# Antibody mutations against a Luteimonas DUF2188 domain-containing protein

Target sequence: MERNLVVIEPAPTGWRVADDLAGSDTFATKAKAILAAYALASERQQRTGRAVAIKMPDGWGGTMVVGAEA

Starting antibody Fv, with heavy chain (HC) and light chain (LC) each numbered sequentially: VH: QVQLQESGPGLVKPSETLSVTCTVSGGSISSGNFIVGWIRQPPGKGLEWIGSISNSGRAYYNPSLKSRVTISVDTSKNQFSLKLSSVTAADTAVYYCARLAAISFGGRPMRHALYFDHWGQGTLVTVSS VL: DIQMTQSPSTLSASVGDSVTITCRASQSLDILLAWYQQKPGKAPKLLIYKLSTLQSGVPSRFSGSGSGTEFTLTISSLQPDDFATYYCQQLLELPWTFGQGTKLEIK

Folding the sequences together gives this model.
Amino acid sequence: MERNLVVIEPAPTGWRVADDLAGSDTFATKAKAILAAYALASERQQRTGRAVAIKMPDGWGGTMVVGAEA
Amino acid sequence: QVQLQESGPGLVKPSETLSVTCTVSGGSISSGNFIVGWIRQPPGKGLEWIGSISNSGRAYYNPSLKSRVTISVDTSKNQFSLKLSSVTAADTAVYYCARLAAISFGGRPMRHALYFDHWGQGTLVTVSS
Amino acid sequence: DIQMTQSPSTLSASVGDSVTITCRASQSLDILLAWYQQKPGKAPKLLIYKLSTLQSGVPSRFSGSGSGTEFTLTISSLQPDDFATYYCQQLLELPWTFGQGTKLEIK
């Protein structure tokens, strides 16, 4: 079970990166959202020492989970 | 340093299953997040991603091959494996395993399935009757 | 799927030249692009990731640039060791896809 999760999802004006511990930001492109999610997850893992996963659309109608799985 | 080494059958008959193993040395695949991708290259042609798998066993497959491919991991042997069924001459290629690298942001990298920073030497598998 | 198209397919040049290889993506990638070098009989070697970040040990005569859907690999002052085939790869989404390759040959 993942307890630290960053979520990338479509939004009306682009792509949203949501943090389960903080609010969310919206980005104009999927690429910018991915880069932001990676930066957020890396900073949290470095600061907290806990694994952080990123959940995002897989491009085929489903979702994929990436990031550190201990 | 971590190193990857492919081992395959060399020659496989049409309609059979080809199997390639990727043995990791210089480190344990059970230590931390370890993700391997499989890429193939027909002689004189370009690169095609087949699929990726983490040391936890979570796998993702190229839809073009998904019905015929299985990727697996055996942590006790420090190995990843690729099986491709129902092969034809079009499956003749050099088969590579490669480690997916993490993008580093401010120090500690997160290992992600993005790009391949360490490649094995490749093993040619020829499909011929 | 994101299609990656490289040009030219083959490029002839002399030692000391500067050359540019182009990669076009079917979708905007931002900086999510990598470049690989492959010599005959060898595995590909990562040169550049995140558009312009050099992998450790790669000479500074290699540089990457671009934006949106158009990307370039530039090799300044070509050395004999640089004659190889070059591939781009998109880093945005599955399935991971590569350009078809650009073969850089000695003139």

All structures and binding effects described here are computed, not measured.

## CDR-L1, CDR-L3 and their heavy-chain neighbors

The first variant is HC N33A + LC L92Y. HC Asn33 grazes target Gly67, Ala68 and Glu69, while LC Leu92 rests on Lys30 and Ala31 at the start of a target helix. Computed binding goes down, and the starting design remains the incumbent, the best so far. No reliable pose emerges. Tyrosine may fit poorly in the leucine's place, but either mutation could be responsible.

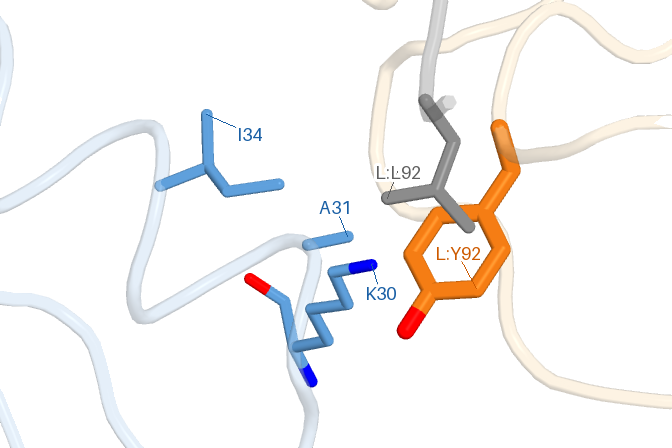
LC L92Y near target Lys30, Ala31 and Ile34, with the old side chain gray, the new one orange and target residues blue. The close-ups each come from a single predicted structure, whose polar contacts are dashed; the discussion ignores those that don't recur across predictions.

In HC Y60V + LC L32Y, the outgoing HC Tyr60 lies against target Met64 and hydrogen-bonds to the Val65 backbone. LC Leu32 covers target Ala31, Ile34 and Leu35. The pair is predicted to diminish binding, and its pose is uncertain. Valine cannot form tyrosine's side-chain hydrogen bond, and LC Tyr32 would bring a hydroxyl to a nonpolar patch; either could be costly.

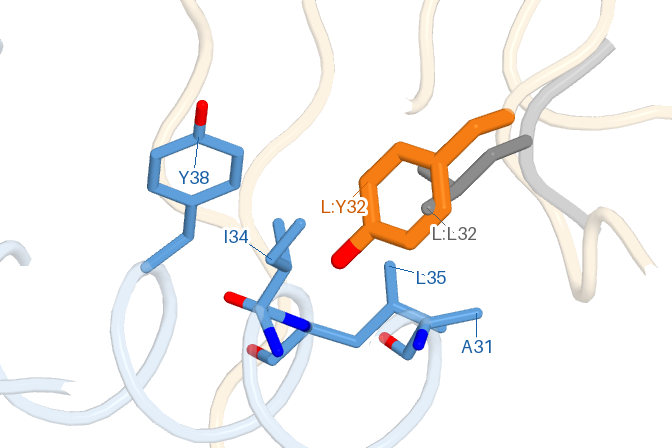
LC L32Y laid onto the incumbent's pose, near target Ala31, Ile34, Leu35 and Tyr38.

## CDR-H3 and the surrounding loops

HC F105V + HC M110Y changes CDR-H3, where Phe105 contacts target Tyr38, Ala39 and Ser42, and Met110 contacts Ala41, Ser42 and Gly67. Computed binding is about the same, so the incumbent stays. The pose shifts: HC Val105 only brushes target Gln45, Gly49 and Ala51, while HC Tyr110 keeps Ala41 and Ser42. A new hydrogen bond from the HC Ser104 backbone to target Gln45 may offset the lost packing.

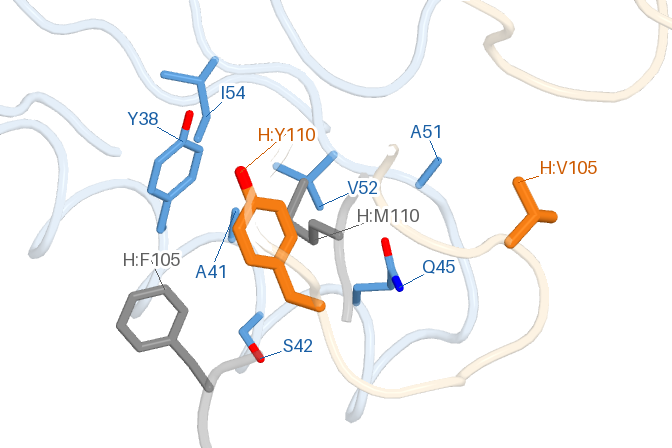
HC F105V + HC M110Y near target Tyr38, Ala41, Ser42 and Gln45.

Next comes HC Y61I + LC L32A. HC Tyr61 has only a glancing contact with target Trp60, whereas LC Leu32 sits on the Ala31, Ile34 and Leu35 patch. This variant is expected to hurt binding, and it cannot be placed with confidence. Alanine is plausibly too small to cover the patch, although the HC mutation may contribute.

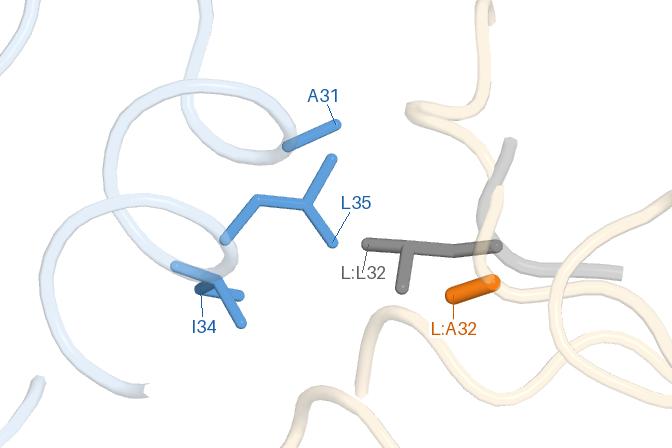
LC L32A laid onto the incumbent's pose, beside target Ala31, Ile34 and Leu35.

HC R58Y + HC Y60G replaces the CDR-H2 residues facing a target strand: Arg58 leans on Val65, and Tyr60 engages Met64 and the Val65 backbone. The result is computed to be unfavorable, with no dependable pose. Glycine removes the side chain and loosens the backbone, which could weaken this edge. Both replacements of HC Tyr60 have fared poorly, though neither came alone.

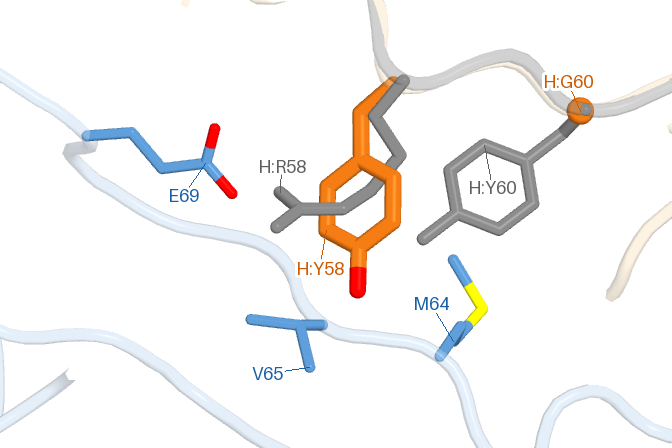
HC R58Y + HC Y60G laid onto the incumbent's pose, near target Met64, Val65 and Glu69.

HC F105D + LC L92D puts acids in place of the phenylalanine on target Tyr38, Ala39 and Ser42 and the leucine on Lys30 and Ala31. Computed binding goes down, and the geometry is unresolved. Aspartate might seem a good partner for Lys30, but stripping water from carboxylates at formerly hydrophobic contacts probably costs more than it returns.

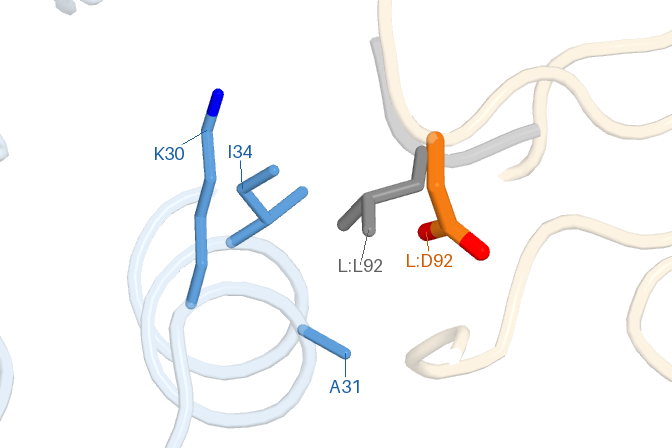
LC L92D laid onto the incumbent's pose, near target Lys30, Ala31 and Ile34.

HC S56T + HC F105Y is conservative at both sites. Ser56 has no lasting target contact, and Phe105 lies along the helix. Predicted binding is essentially unchanged, and the incumbent is retained. HC Thr56 also makes no lasting contact. HC Tyr105 keeps target Ala39 and Ser42, gives up Tyr38 and hydrogen-bonds to Ser42 through its backbone, apparently an even trade.

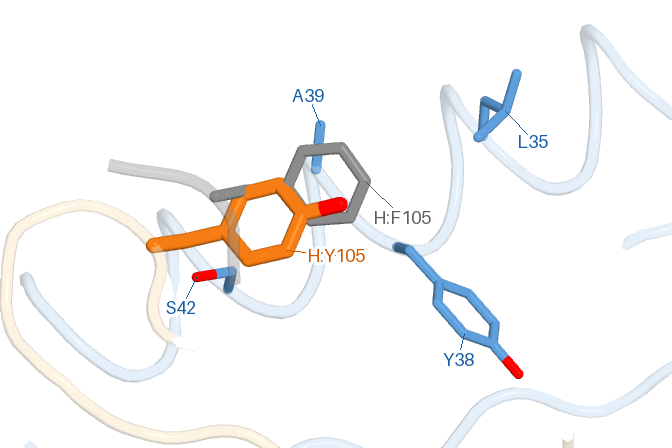
HC F105Y near target Leu35, Tyr38, Ala39 and Ser42.

In HC R108Y + LC L92K, the original HC Arg108 touches target Gln45 and makes a backbone hydrogen bond to Ser42, while LC Leu92 meets Lys30 and Ala31. The combination is predicted to diminish binding and yields no trustworthy pose. LC Lys92 could repel target Lys30, and a rigid tyrosine may substitute poorly for flexible arginine.

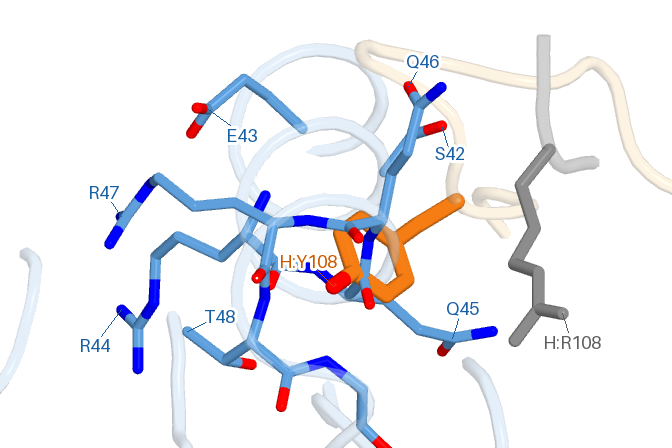
HC R108Y laid onto the incumbent's pose, near target Ser42 and Gln45.

## Where CDR-H3 and CDR-L3 meet the target

HC R111P + LC P95V adds a proline to one loop and removes one from another. HC Arg111 skims target Gly67, and LC Pro95 packs against Trp60. The pair is predicted to boost binding greatly and becomes the incumbent.

In a shifted pose, HC Pro111 rests on target Val66, while LC Val95 has no persistent contact. HC Arg108 gains target Tyr38 and Ala41, and the HC Gly106 backbone hydrogen-bonds to Ser42. In exchange, HC Tyr60 releases target Met64 and Val65, and HC Met110 leaves Ala41. Proline restricts the backbone and may hold CDR-H3 in a better-fitting shape, though the LC mutation could share the credit.

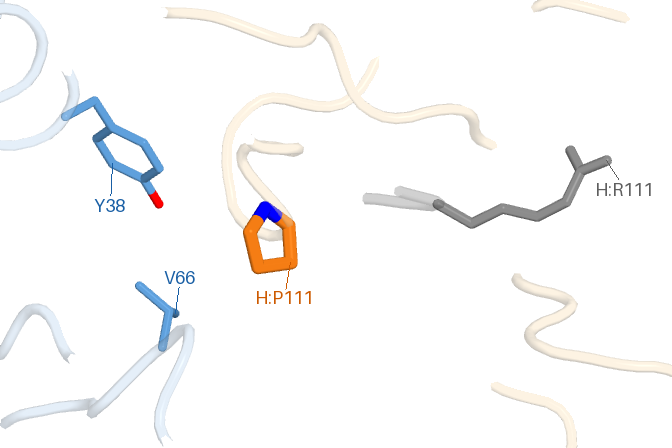
HC R111P near target Tyr38 and Val66, with the old binder laid onto the new pose.

On that background comes HC P109L + LC L94V. HC Pro109 just reaches target Tyr38, and LC Leu94 contacts Trp60. Computed binding goes up, and both mutations are carried forward. HC Leu109 is still only a marginal contact, but LC Val94 now meets target Gly59 as well as Trp60. The shorter side chain may nestle closer to this target loop; a change in CDR-H3 flexibility could also matter.

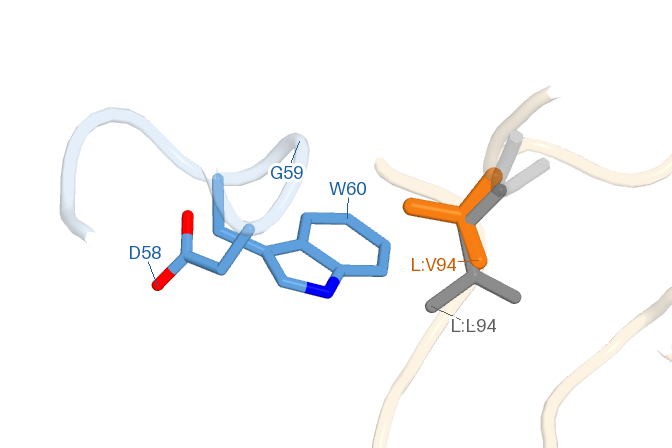
LC L94V beside target Asp58, Gly59 and Trp60.

HC R108H + HC P111R alters an arginine that now lies across target Tyr38, Ala41 and Ser42 and hydrogen-bonds to Gln45 and the Val52 backbone. It also reverts the proline on Val66. This is computed to be strongly unfavorable. HC His108 keeps target Ser42 and Gln45 but loses the rest, and HC Arg111 merely grazes Tyr38, Glu69 and Ala70. Contacts of HC Trp49, HC His112 and LC Val94 vanish too, suggesting that arginine's reach, proline's rigidity or both support the wider interface.

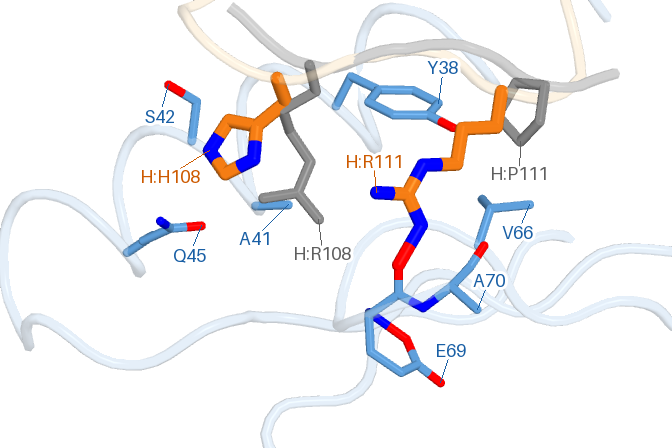
HC R108H + HC P111R near target Tyr38, Ser42, Gln45 and Val66.

HC L109N + LC E93R replaces a leucine at the fringe of target Tyr38 and a glutamate salt-bridged to Lys30. The variant is expected to hurt binding severely, and no credible pose is found. Charge reversal is the likelier cause, since it would turn attraction to Lys30 into repulsion, but the asparagine's effect is not separated out.

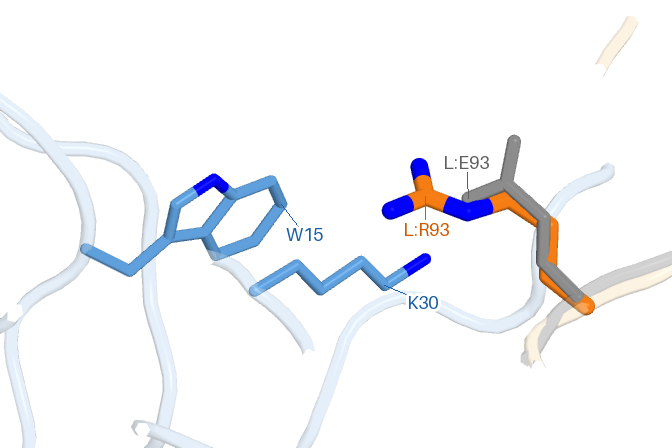
LC E93R laid onto the incumbent's pose, near target Trp15 and Lys30.

Before HC M110D + HC H112I, Met110 contacts target Leu35 and Tyr38, while His112 packs against Tyr38, Met56 and Met64 and hydrogen-bonds to Tyr38. Computed binding goes down sharply. The pose moves, with HC Asp110 turning to target Gln45 and Ala68, and HC Ile112 touching Tyr38 and Val66 without the hydrogen bond. HC Trp49 and Tyr60 lose target Trp60, and HC Arg108 loses Tyr38. New interactions, including a salt bridge from HC Arg58 to target Glu69, apparently cannot make up for the disrupted center.

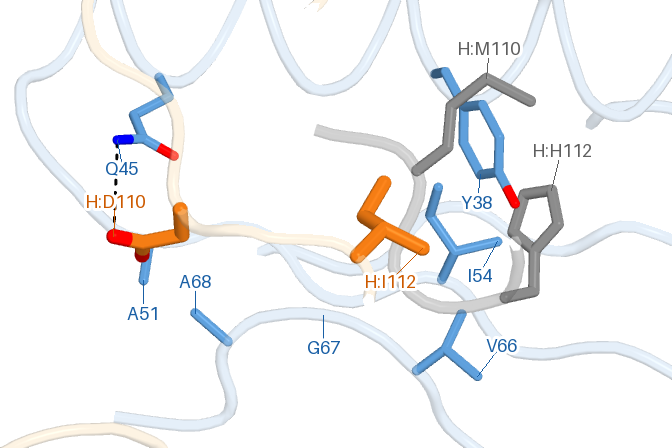
HC M110D + HC H112I near target Tyr38, Gln45, Val66 and Ala68, with the old binder laid onto the new pose.

## CDR-L1 and the face of the helix

LC S28A + LC I31M changes a serine touching target Thr29 and an isoleucine on Leu35. The pair is computed to be unfavorable. Both new residues keep those partners, and HC Phe105 even gains target Ala39, so the contacts do not explain the decline.

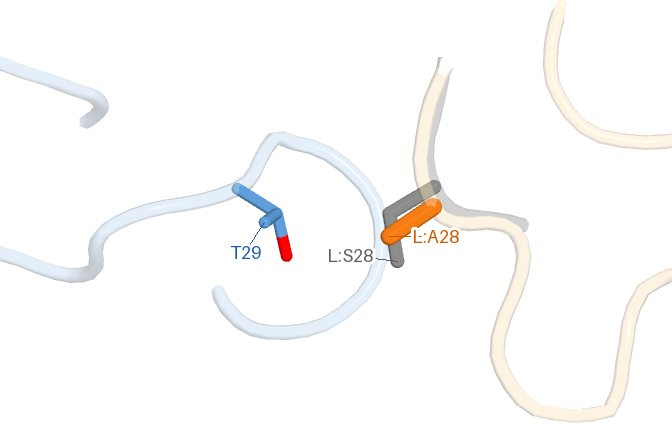
LC S28A beside target Thr29.

HC Y61R + HC R108T replaces the tyrosine brushing target Trp60 and the arginine spanning Tyr38 to Val52. It is predicted to diminish binding substantially. HC Arg61 remains peripheral, and HC Thr108 offers only a hydrogen bond to target Ser42. HC Trp49 also loses target Trp60, and LC Val94 loses Gly59. Like histidine, threonine is probably too short to combine packing along the helix with hydrogen bonds beyond it.

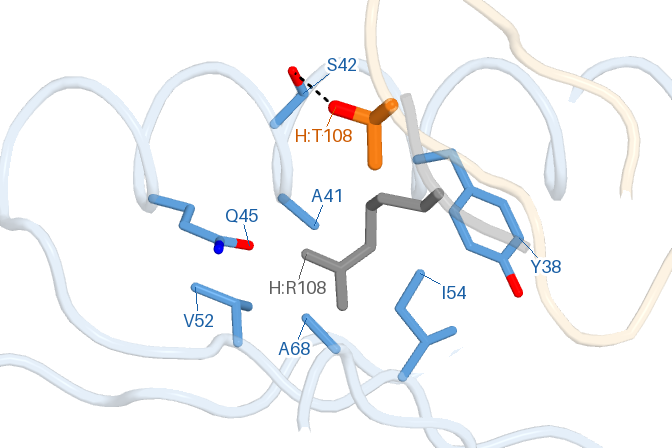
HC R108T near target Tyr38, Ala41, Ser42, Gln45 and Val52.

In HC G106A + LC L32F, HC Gly106 bonds to target Ser42 through its backbone, and LC Leu32 by now only grazes Ala31. The pair is expected to help binding and takes over as the incumbent. HC Ala106 preserves the hydrogen bond, and LC Phe32 covers target Ala31, Ile34 and Leu35, although HC Met110 loses Leu35. The ring plausibly fills space that leucine no longer reaches, while alanine may stiffen CDR-H3. The earlier LC L32Y differed in its hydroxyl, partner mutation and background, so it does not rule out a ring here.

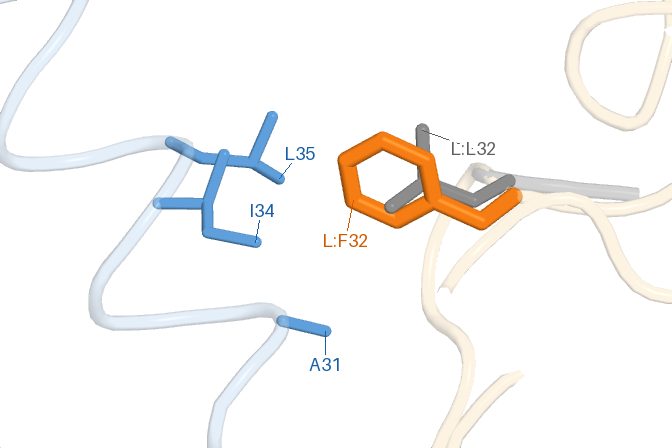
LC L32F against target Ala31, Ile34 and Leu35.

## The interface as a whole

The best design carries HC G106A + P109L + R111P and LC L32F + L94V + P95V. Its interface is modelled with confidence, and it is predicted to bind far better than the start.

Final sequence: VH: QVQLQESGPGLVKPSETLSVTCTVSGGSISSGNFIVGWIRQPPGKGLEWIGSISNSGRAYYNPSLKSRVTISVDTSKNQFSLKLSSVTAADTAVYYCARLAAISFAGRLMPHALYFDHWGQGTLVTVSS VL: DIQMTQSPSTLSASVGDSVTITCRASQSLDIFLAWYQQKPGKAPKLLIYKLSTLQSGVPSRFSGSGSGTEFTLTISSLQPDDFATYYCQQLLEVVWTFGQGTKLEIK

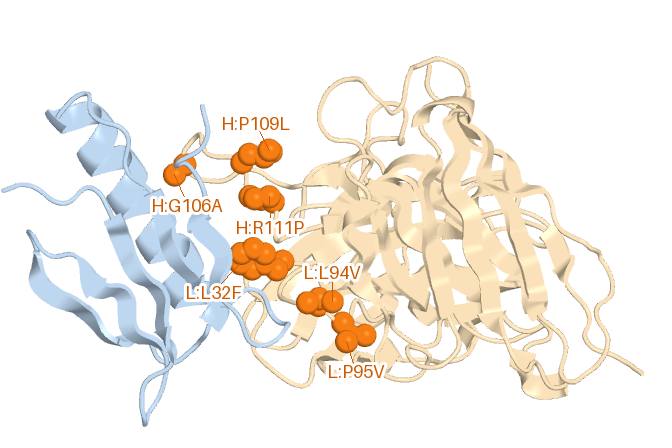
The final complex, with the target pale blue, the binder pale orange and mutated side chains as orange spheres.

The predictions favor a CDR-H3 gathered around target Tyr38. HC Arg108 supplies a long side chain that packs along the helix and hydrogen-bonds to Gln45 and the Val52 backbone. HC His112 supplies a polar ring that bonds to Tyr38 while touching Ile34, Met56 and Met64. Nonpolar HC Met110 and Pro111 meet Tyr38 and Val66, and a small residue at HC 106 bonds to Ser42 through its backbone. HC 105 appears more tolerant, at least in the starting pose.

Toward the start of the helix, the models favor hydrophobic cover from LC Ile31, Phe32 and Leu92, with acidic LC Glu93 facing target Lys30. Target Trp60 is best served by nonpolar packing from HC Trp49, Tyr60 and Pro63 and the compact LC Val94.

They disfavor shortening HC Arg108, placing positive charge near target Lys30, putting acids on hydrophobic contacts, and cutting down HC Tyr60 or LC 32. Because every mutation came with a partner, these preferences for individual positions remain inferences.